Client: What surface does this minibinder cover on its target, a cohesin domain-containing protein from a Marinimicrobia bacterium?

The target sequence is MDLEPPALFFHPQEIQTNLDSSFSVQLYGLKLKSTAAAHLDIRYDWGSVQIDSVVADTFFQSENNPIQIVIDEEGTLDIFIYLLPDTELDQNDGGTWSLATIYMHPVSTGESELLYGENTRLRDANNDSVVVKSFGSGYINVE

The starting binder is MVNLKVLFARFEKLSLRSVESVYDRFEDLVIESKRESKIADEILEYLKDLVKEKRREARRRNGQ

Co-folded model of the target and the binder:
């Protein structure tokens, strides 16, 4: 995994599961600058796996819970996360952080991918773009 | 799927400053998306109306 930072990717990158096993995947950021708003445009194979829930993670952790808007339209999962204006930004831009966790379940055997779609955008506290130079894909095999 | 009832209830409890911030940021991200979503549009309309309502309330509190 040789992603040029700042990067977004999936953790774990490869998932082996079966039809009776729900699983989760984390949306990981590598060396992201301070971020106050995000649109995570996640593409998945609706015929293979389906979304159960999404939870904002440590990158957006604060005493004031972030606003989370999750729109799932059969193969396109739009995750919007917003820190409230009074939220203290304590994001370590030198590290690796989980932005959110997606809980999923398989509905058909086979292989499929998780992708960051073209509408993925991050914004800082001034609503200026936060650079993401590379995106890593995820892989799911359902036996 | 988004639970609009829970989401809108959360919005109602926010301060004017917070609702304005959420509206502006969500609108910007939705506008930049090349994909249209009726759910996103419904959320934006709710936020827009809520901002107007909270602005009206704030003016009343200031004795205007």
């Amino acid at each position: 995994m040789d992603l040029e930072p700042p990067a977004l990717f999936f953790h774990p990158q490869e998932i082996q599961t079966n039809l009776d096993s729900s699983f989760s995947v984390q949306l990981y950021g590598l060396k992201l600058k301070s971020t106050a708003a995000a649109h995570l445009d996640i593409r998945y194979d609706w015929g293979s796996v389906q979304i159960d829930s999404v939870v904002a993670d440590t990158f957006f952790q604060s005493e004031n819970n972030p606003i989370q808007i999750v729109i799932d339209e059969e193969g396109t999962l739009d995750i919007f996360i917003y820190l409230l204006p009074d939220t203290e930004l304590d994001q370590n831009d030198g590290g690796t952080w989980s932005l959110a966790t997606i809980y999923m379940h398989p509905v058909s055997t086979g292989e499929s991918e998780l992708l960051y779609g073209e509408n993925t955008r991050l914004r800082d506290a001034n609503n200026d773009s936060v650079v993401v130079k590379s995106f890593g894909s995820g892989y799911i095999n359902v036996e | 799927m988004v639970n609009l009832k829970v989401l809108f209830a959360r919005f109602e409890k926010l301060s004017l400053r917070s609702v304005e911030s959420v509206y502006d940021r969500f609108e910007d991200l939705v506008i930049e998306s090349k994909r249209e979503s009726k759910i996103a549009d419904e959320i934006l309309e709710y936020l827009k109306d809520l901002v107007k309502e909270k602005r009206r309330e704030a003016r009343r509190r200031n004795g205007q």

Consultant: Its three helices and their loops cover a face of target strands and neighbouring loops. That face has a hydrophobic stretch of Ile67, Ile69, Ile71, Phe80 and Tyr82, bordered by charged residues such as Asp41, Asp78, Arg121 and Arg123. All structures and outcomes here come from a structure prediction model, so real binding may differ.

Client: Each trial alters the parent sequence, meaning the best binder so far. What happens with arginine 17 to tryptophan, in helix 2?

Consultant: It is predicted to be tolerated, and the parent stays. Tryptophan still lies against target Pro85, but only touches target Asp86 where arginine formed a salt bridge. That exchange seems to cost little.

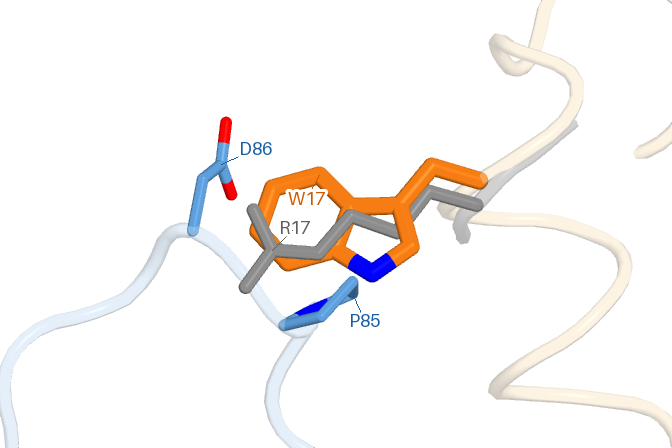
Arginine 17 to tryptophan near target Pro85 and Asp86, with the old side chain gray, the new one orange and target residues blue. Each close-up shows one of several predicted models, with close polar atoms joined by dashes; a bond that most other predictions lack is treated as absent in the text.

Client: And serine 33 to asparagine, in the loop after helix 2?

Consultant: The prediction is essentially unchanged, so serine stays. Asparagine still touches target Asn119, but the hydrogen bonds to that residue from serine and from the backbone of binder Lys34 disappear. They appear dispensable.

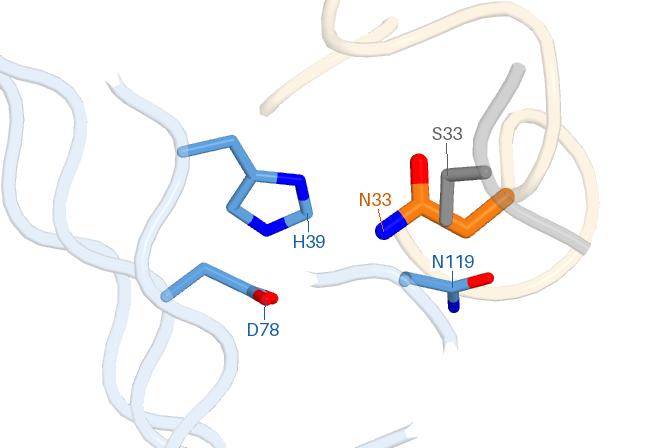
Serine 33 to asparagine, with target His39, Asp78 and Asn119.

Client: What about phenylalanine 26 to leucine, in helix 2?

Consultant: It comes out level in the prediction and is not adopted. The smaller leucine no longer reaches target Ile69 but still meets target Phe80 and Tyr82, suggesting that a large ring is optional here.

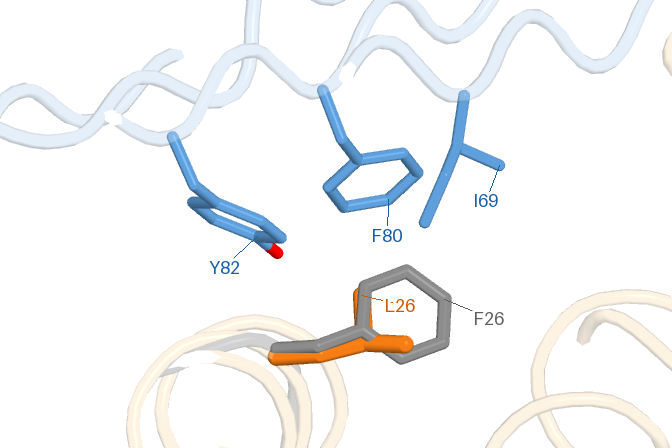
Phenylalanine 26 to leucine, with target Ile69, Phe80 and Tyr82.

Client: Suppose helix 2 takes both serine 18 to threonine and valine 30 to lysine.

Consultant: The pair is predicted to impair binding and is dropped. Threonine settles against target Pro85, which serine only grazed, while lysine gives up valine's contact with target Phe80 and finds no lasting partner. Binder Leu14 also leaves target Leu84, and binder Arg17 and Ser21 leave Pro85. The lost packing may be responsible, but neither substitution can be singled out.

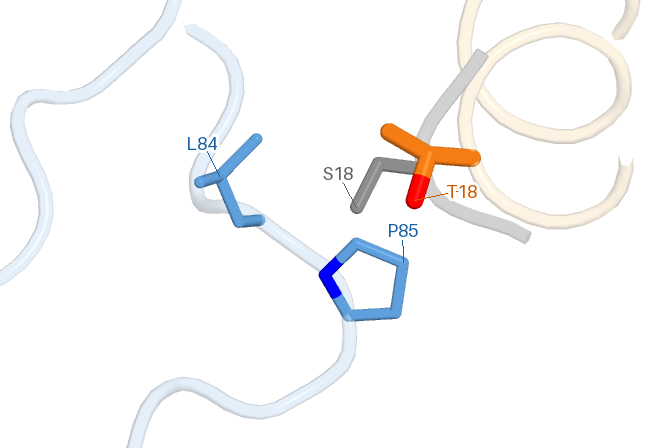
Serine 18 to threonine, with target Leu84 and Pro85.

Client: How does leucine 7 to phenylalanine fare in helix 1?

Consultant: It is predicted to be severely damaging, so leucine remains. Both side chains rest on target Ile69, and the contacts don't explain the drop. Possibly the rigid ring fits poorly in the space available.

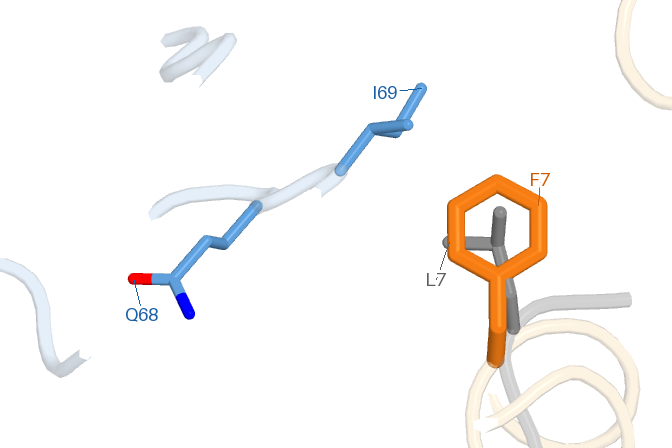
Leucine 7 to phenylalanine, with target Gln68 and Ile69.

Client: Further along that helix, what does arginine 10 to tyrosine do?

Consultant: It comes out far behind in the prediction and is discarded. Tyrosine keeps the contact with target Ile67 but loses arginine's hydrogen bonds to the backbone of target Asn65 and Pro66. Binder Leu14 also loses target Leu84. Arginine's flexible chain and hydrogen-donating tip probably anchor this loop in a way tyrosine cannot.

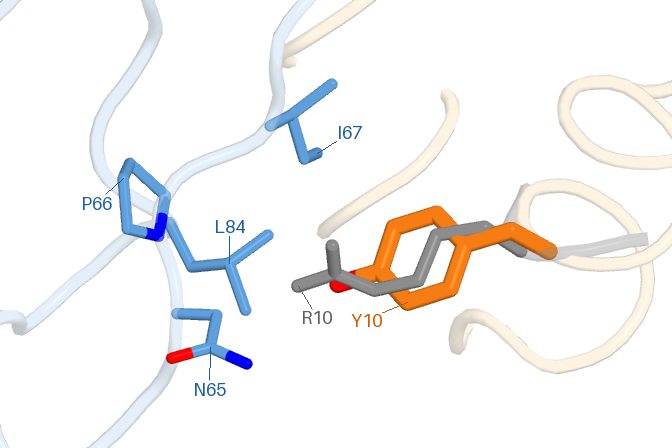
Arginine 10 to tyrosine, with target Asn65, Pro66, Ile67 and Leu84.

Client: What of leucine 14 to glutamate, in the loop after helix 1, with alanine 40 to serine in helix 3?

Consultant: Together they are predicted to impair binding greatly, and the parent stands. Leucine sat against target Ile67 and Leu84, while alanine just brushed target Ile71. The variant cannot be placed reliably on the target, so its contacts are unknown. A charge facing hydrophobic residues is a plausible cause, though the serine may contribute.

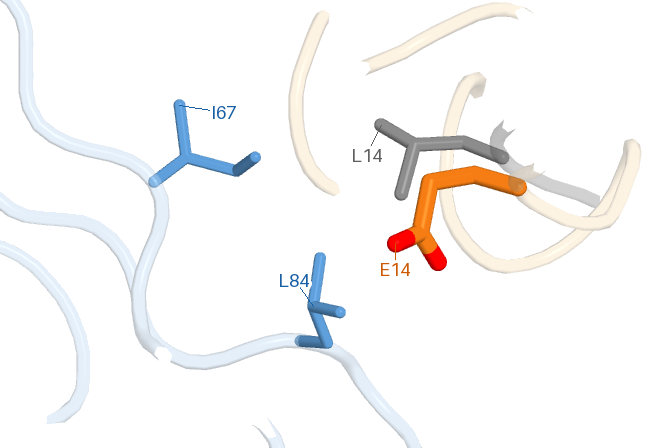
Leucine 14 to glutamate, overlaid on the parent's pose, with target Ile67 and Leu84.

Client: And arginine 25 to histidine with leucine 29 to phenylalanine, both in helix 2?

Consultant: This pair is predicted to improve binding greatly and becomes the parent sequence. Phenylalanine keeps leucine's contacts with target His39, Phe80, Tyr82 and Arg121, and extends to Ala37, Ala38 and Arg123. Histidine retains arginine's packing on target Ala37 and Tyr82 and its hydrogen bond to the Asp124 backbone, while trading Ala125 for Asn127.

Elsewhere, binder Asp24 gains a backbone hydrogen bond to target Asn127, and binder Asp28 a salt bridge to target Arg123, although binder Val22 and Val30 lose packing. Fuller coverage by the ring could help, as could removing a positive charge near the target's arginines, but the credit belongs to the pair.

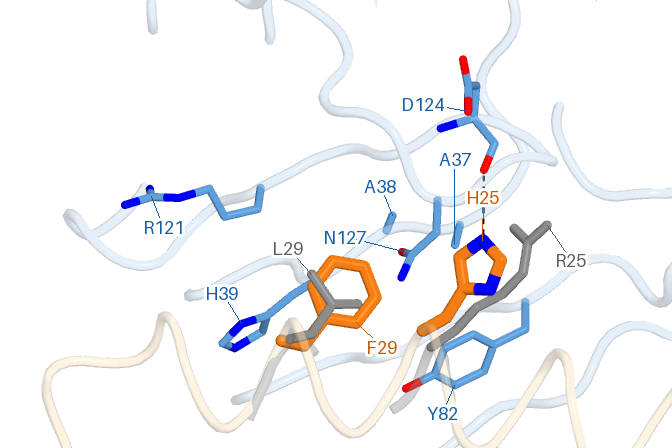
Arginine 25 to histidine and leucine 29 to phenylalanine, with target Ala37, Ala38, His39, Tyr82, Arg121, Asp124 and Asn127.

Client: From that parent, what does isoleucine 43 to phenylalanine do in helix 3?

Consultant: The prediction puts it far behind, so isoleucine stays. Either residue touches target Ile69, but with the ring, binder Val2 loses its backbone hydrogen bond to target Val70. The newly gained bonds of binder Asp24 and Asp28 also go. The extra bulk may shift how the whole binder sits.

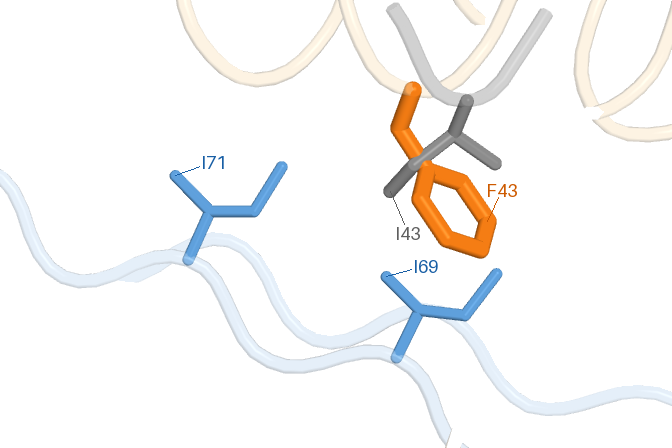
Isoleucine 43 to phenylalanine, with target Ile69 and Ile71.

Client: Returning to the first loop, how about leucine 14 to arginine?

Consultant: It is predicted to be very damaging and is not kept. Arginine holds leucine's contact with target Leu84 and also reaches target Ile67. However, binder Arg10 loses its hold on target Asn65, and binder Val2 its backbone bond to target Val70. Taken with the glutamate trial, this suggests that the hydrophobic patch disfavors either charge.

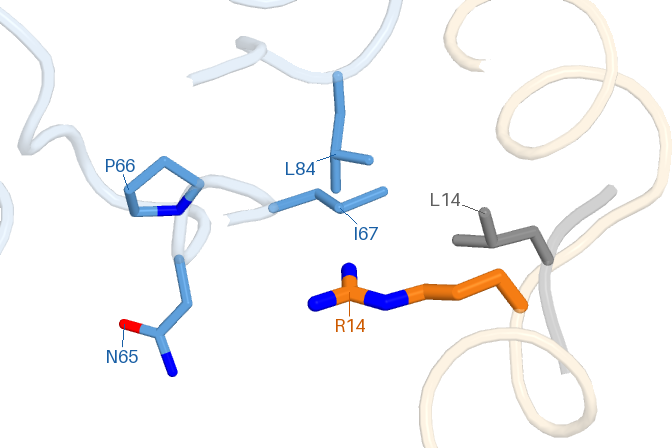
Leucine 14 to arginine, with target Asn65, Pro66, Ile67 and Leu84.

Client: What happens at the binder's N-terminus with methionine 1 to phenylalanine?

Consultant: It is predicted to impair binding, so methionine is retained. The ring keeps methionine's contacts with target Ile51 and Val70 and adds Asp52, Ser53 and Asp72. Those additions are polar partners for a nonpolar ring, but the contacts offer no firm explanation.

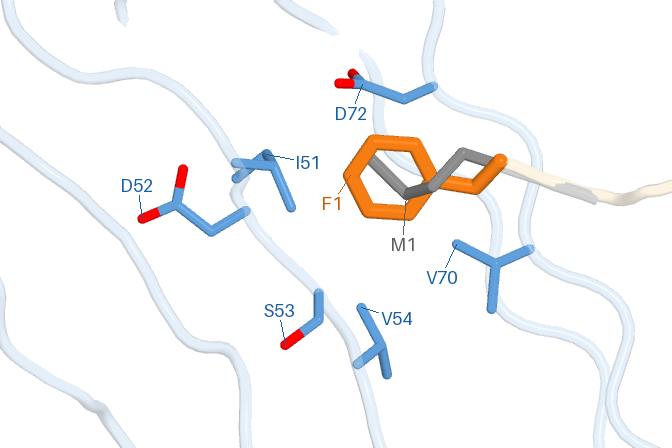
Methionine 1 to phenylalanine, with target Ile51, Asp52, Ser53, Val54, Val70 and Asp72.

Client: And aspartate 28 to serine, in helix 2?

Consultant: That is predicted to be advantageous, and it enters the parent sequence. Serine gives up the salt bridge to target Arg123 but still touches it and keeps the hydrogen bond to target Asn127. Binder Arg35 gains a salt bridge to target Asp41. Perhaps a neutral residue is easier to shield from water here, although the cause is uncertain.

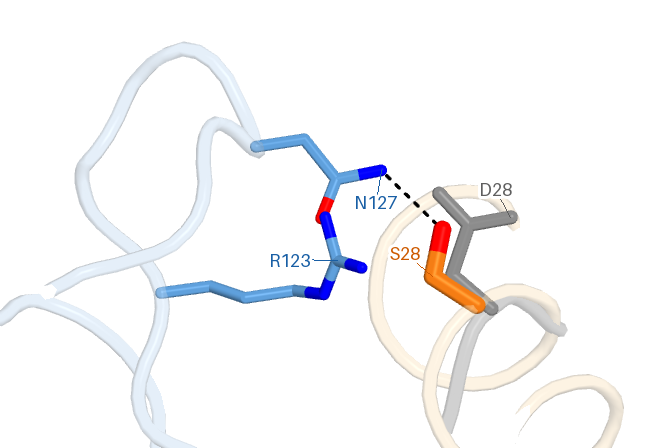
Aspartate 28 to serine, with target Arg123 and Asn127.

Client: In the same helix, what about phenylalanine 26 to histidine?

Consultant: Histidine comes out ahead in the prediction and is carried forward. It loses target Ile69, keeps Phe80 and Tyr82, and adds a hydrogen bond to Tyr82. Binder Lys34 also picks up target Glu118. Leucine made the same packing contacts in an earlier parent without a gain, so the hydrogen bond is the likely benefit.

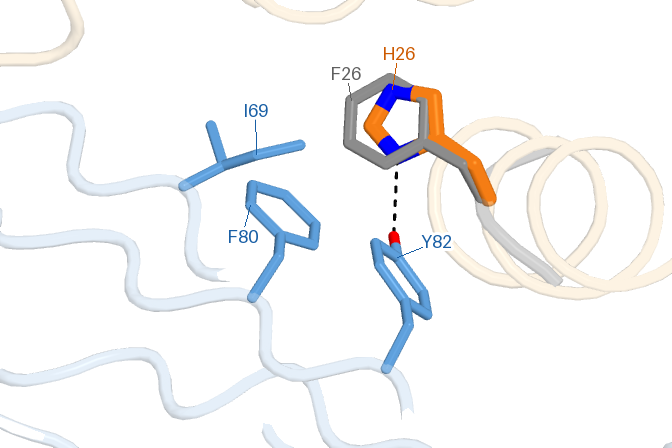
Phenylalanine 26 to histidine, with target Ile69, Phe80 and Tyr82.

Client: Now take phenylalanine 11 to leucine, in helix 1, with phenylalanine 29 to aspartate.

Consultant: The combination is predicted to be tolerated, leaving the parent in place. Leucine touches target Ile67 as phenylalanine did. Aspartate loses much of the ring's packing, keeping target His39 and Phe80, but forms a hydrogen bond to Tyr82 and a salt bridge to Arg123. Binder His25 moves its hydrogen bond from target Asp124 to Asn127. Polar bonds may make up for lost packing, though the paired substitutions could mask each other.

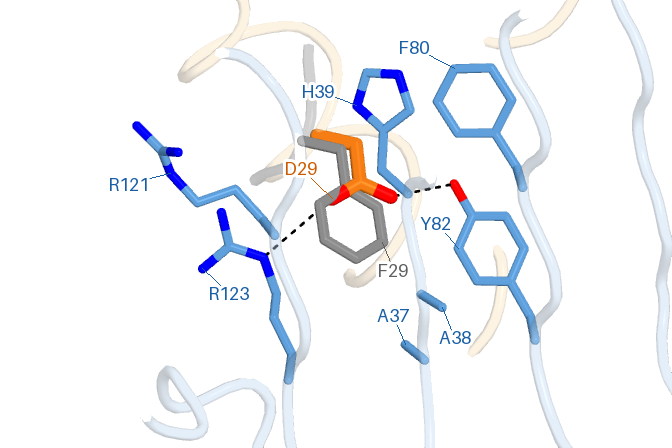
Phenylalanine 29 to aspartate, with target Ala37, Ala38, His39, Phe80, Tyr82, Arg121 and Arg123.

Client: What does alanine 40 to isoleucine do in helix 3?

Consultant: Predicted binding hardly moves, and alanine stays. Isoleucine reaches target Ile71, Asp78 and Phe80, where alanine only skimmed Ile71. Meanwhile, binder Ser33 loses its hydrogen bond to target Asn119, and binder Arg35 trades target Asp41 for Glu73. Gains and losses may cancel.

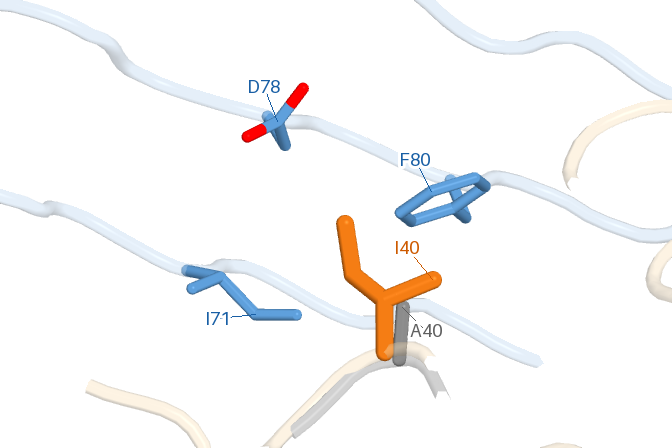
Alanine 40 to isoleucine, with target Ile71, Asp78 and Phe80.

Client: And next door, isoleucine 39 to leucine?

Consultant: It draws level in the prediction and is not taken up. Both lie against target Ile71, which seems to accept either branching pattern.

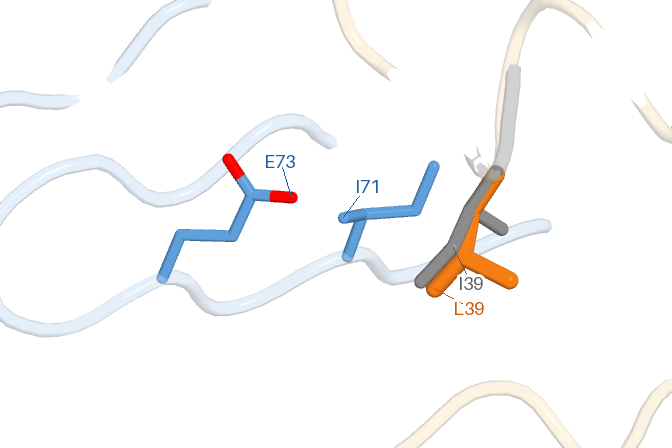
Isoleucine 39 to leucine, with target Ile71 and Glu73.

Client: How does aspartate 24 to serine fare in helix 2?

Consultant: It is predicted to be neutral, so aspartate remains. The backbone hydrogen bond to target Asn127 persists, and serine adds its own bond to that residue, with no evident benefit.

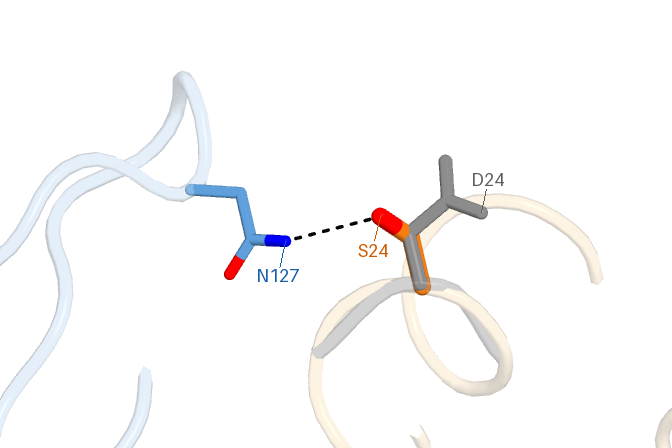
Aspartate 24 to serine, with target Asn127.

Client: What about lysine 34 to glycine, in the loop after helix 2?

Consultant: This is predicted to be tolerated, though lysine is kept. Glycine loses the contact with target Glu118 but preserves the backbone hydrogen bond to target Asn119, so the side chain appears to contribute little.

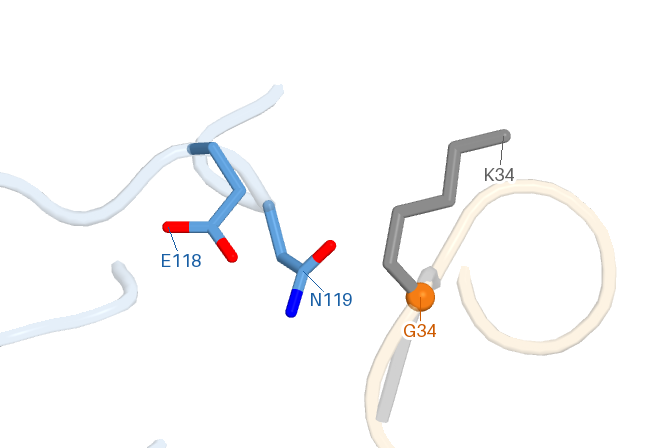
Lysine 34 to glycine, with target Glu118 and Asn119.

Client: And serine 28 to tryptophan, in helix 2?

Consultant: It comes out about even in the prediction, and serine stays. Tryptophan loses the hydrogen bond to target Asn127 but lies against target Arg121 as well as Arg123. Aromatic rings pair well with arginine, which may compensate. Small size is evidently not required.

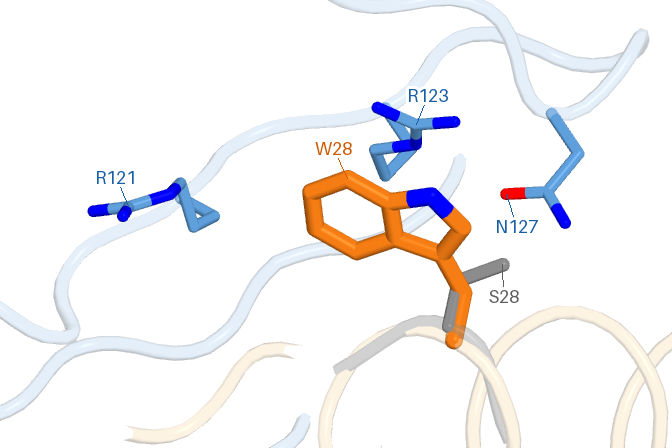
Serine 28 to tryptophan, with target Arg121, Arg123 and Asn127.

Client: Which design is best overall?

Consultant: The one carrying arginine 25 to histidine, phenylalanine 26 to histidine, aspartate 28 to serine and leucine 29 to phenylalanine. It comes out far ahead of the start in the prediction, with a confidently modelled interface.

Its sequence is MVNLKVLFARFEKLSLRSVESVYDHHESFVIESKRESKIADEILEYLKDLVKEKRREARRRNGQ

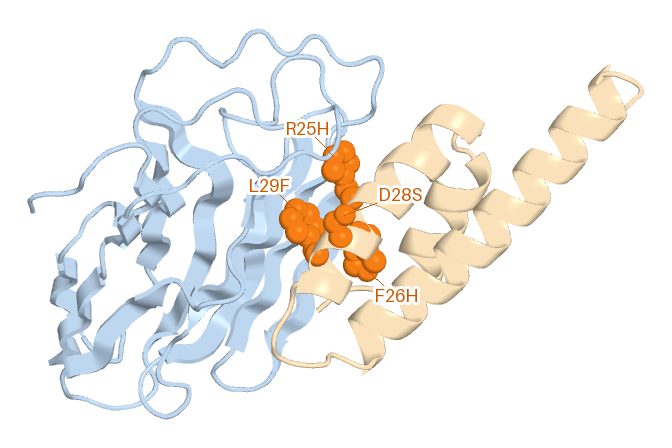
The final complex, with the target pale blue, the binder pale orange and side chains that differ from the start as orange spheres.

Client: So what does this target want from a binder?

Consultant: The predictions favor aliphatic side chains at binder positions 7, 14, 39 and 43, facing target Ile69, Leu84 and Ile71, and arginine at binder position 10 to bond with the backbone of target Asn65 and Pro66. The backbone pairing of binder Val2 with target Val70 and the salt bridges of binder Glu32 and Arg35 complete the interface, though those residues were never varied.

On helix 2, the predictions favor His25 together with Phe29, a ring at position 26 that can hydrogen bond to target Tyr82, and a neutral residue at 28. Aspartate may also serve at 29, judging from a paired trial. Binder positions 17, 24, 33, 34 and 40 accept some change.

They disfavor phenylalanine at binder positions 1, 7 and 43, tyrosine at 10, charge at 14, and Thr18 combined with Lys30. Extra contacts alone do not ensure better predicted binding: each side chain has to suit its patch without unsettling the rest of the interface.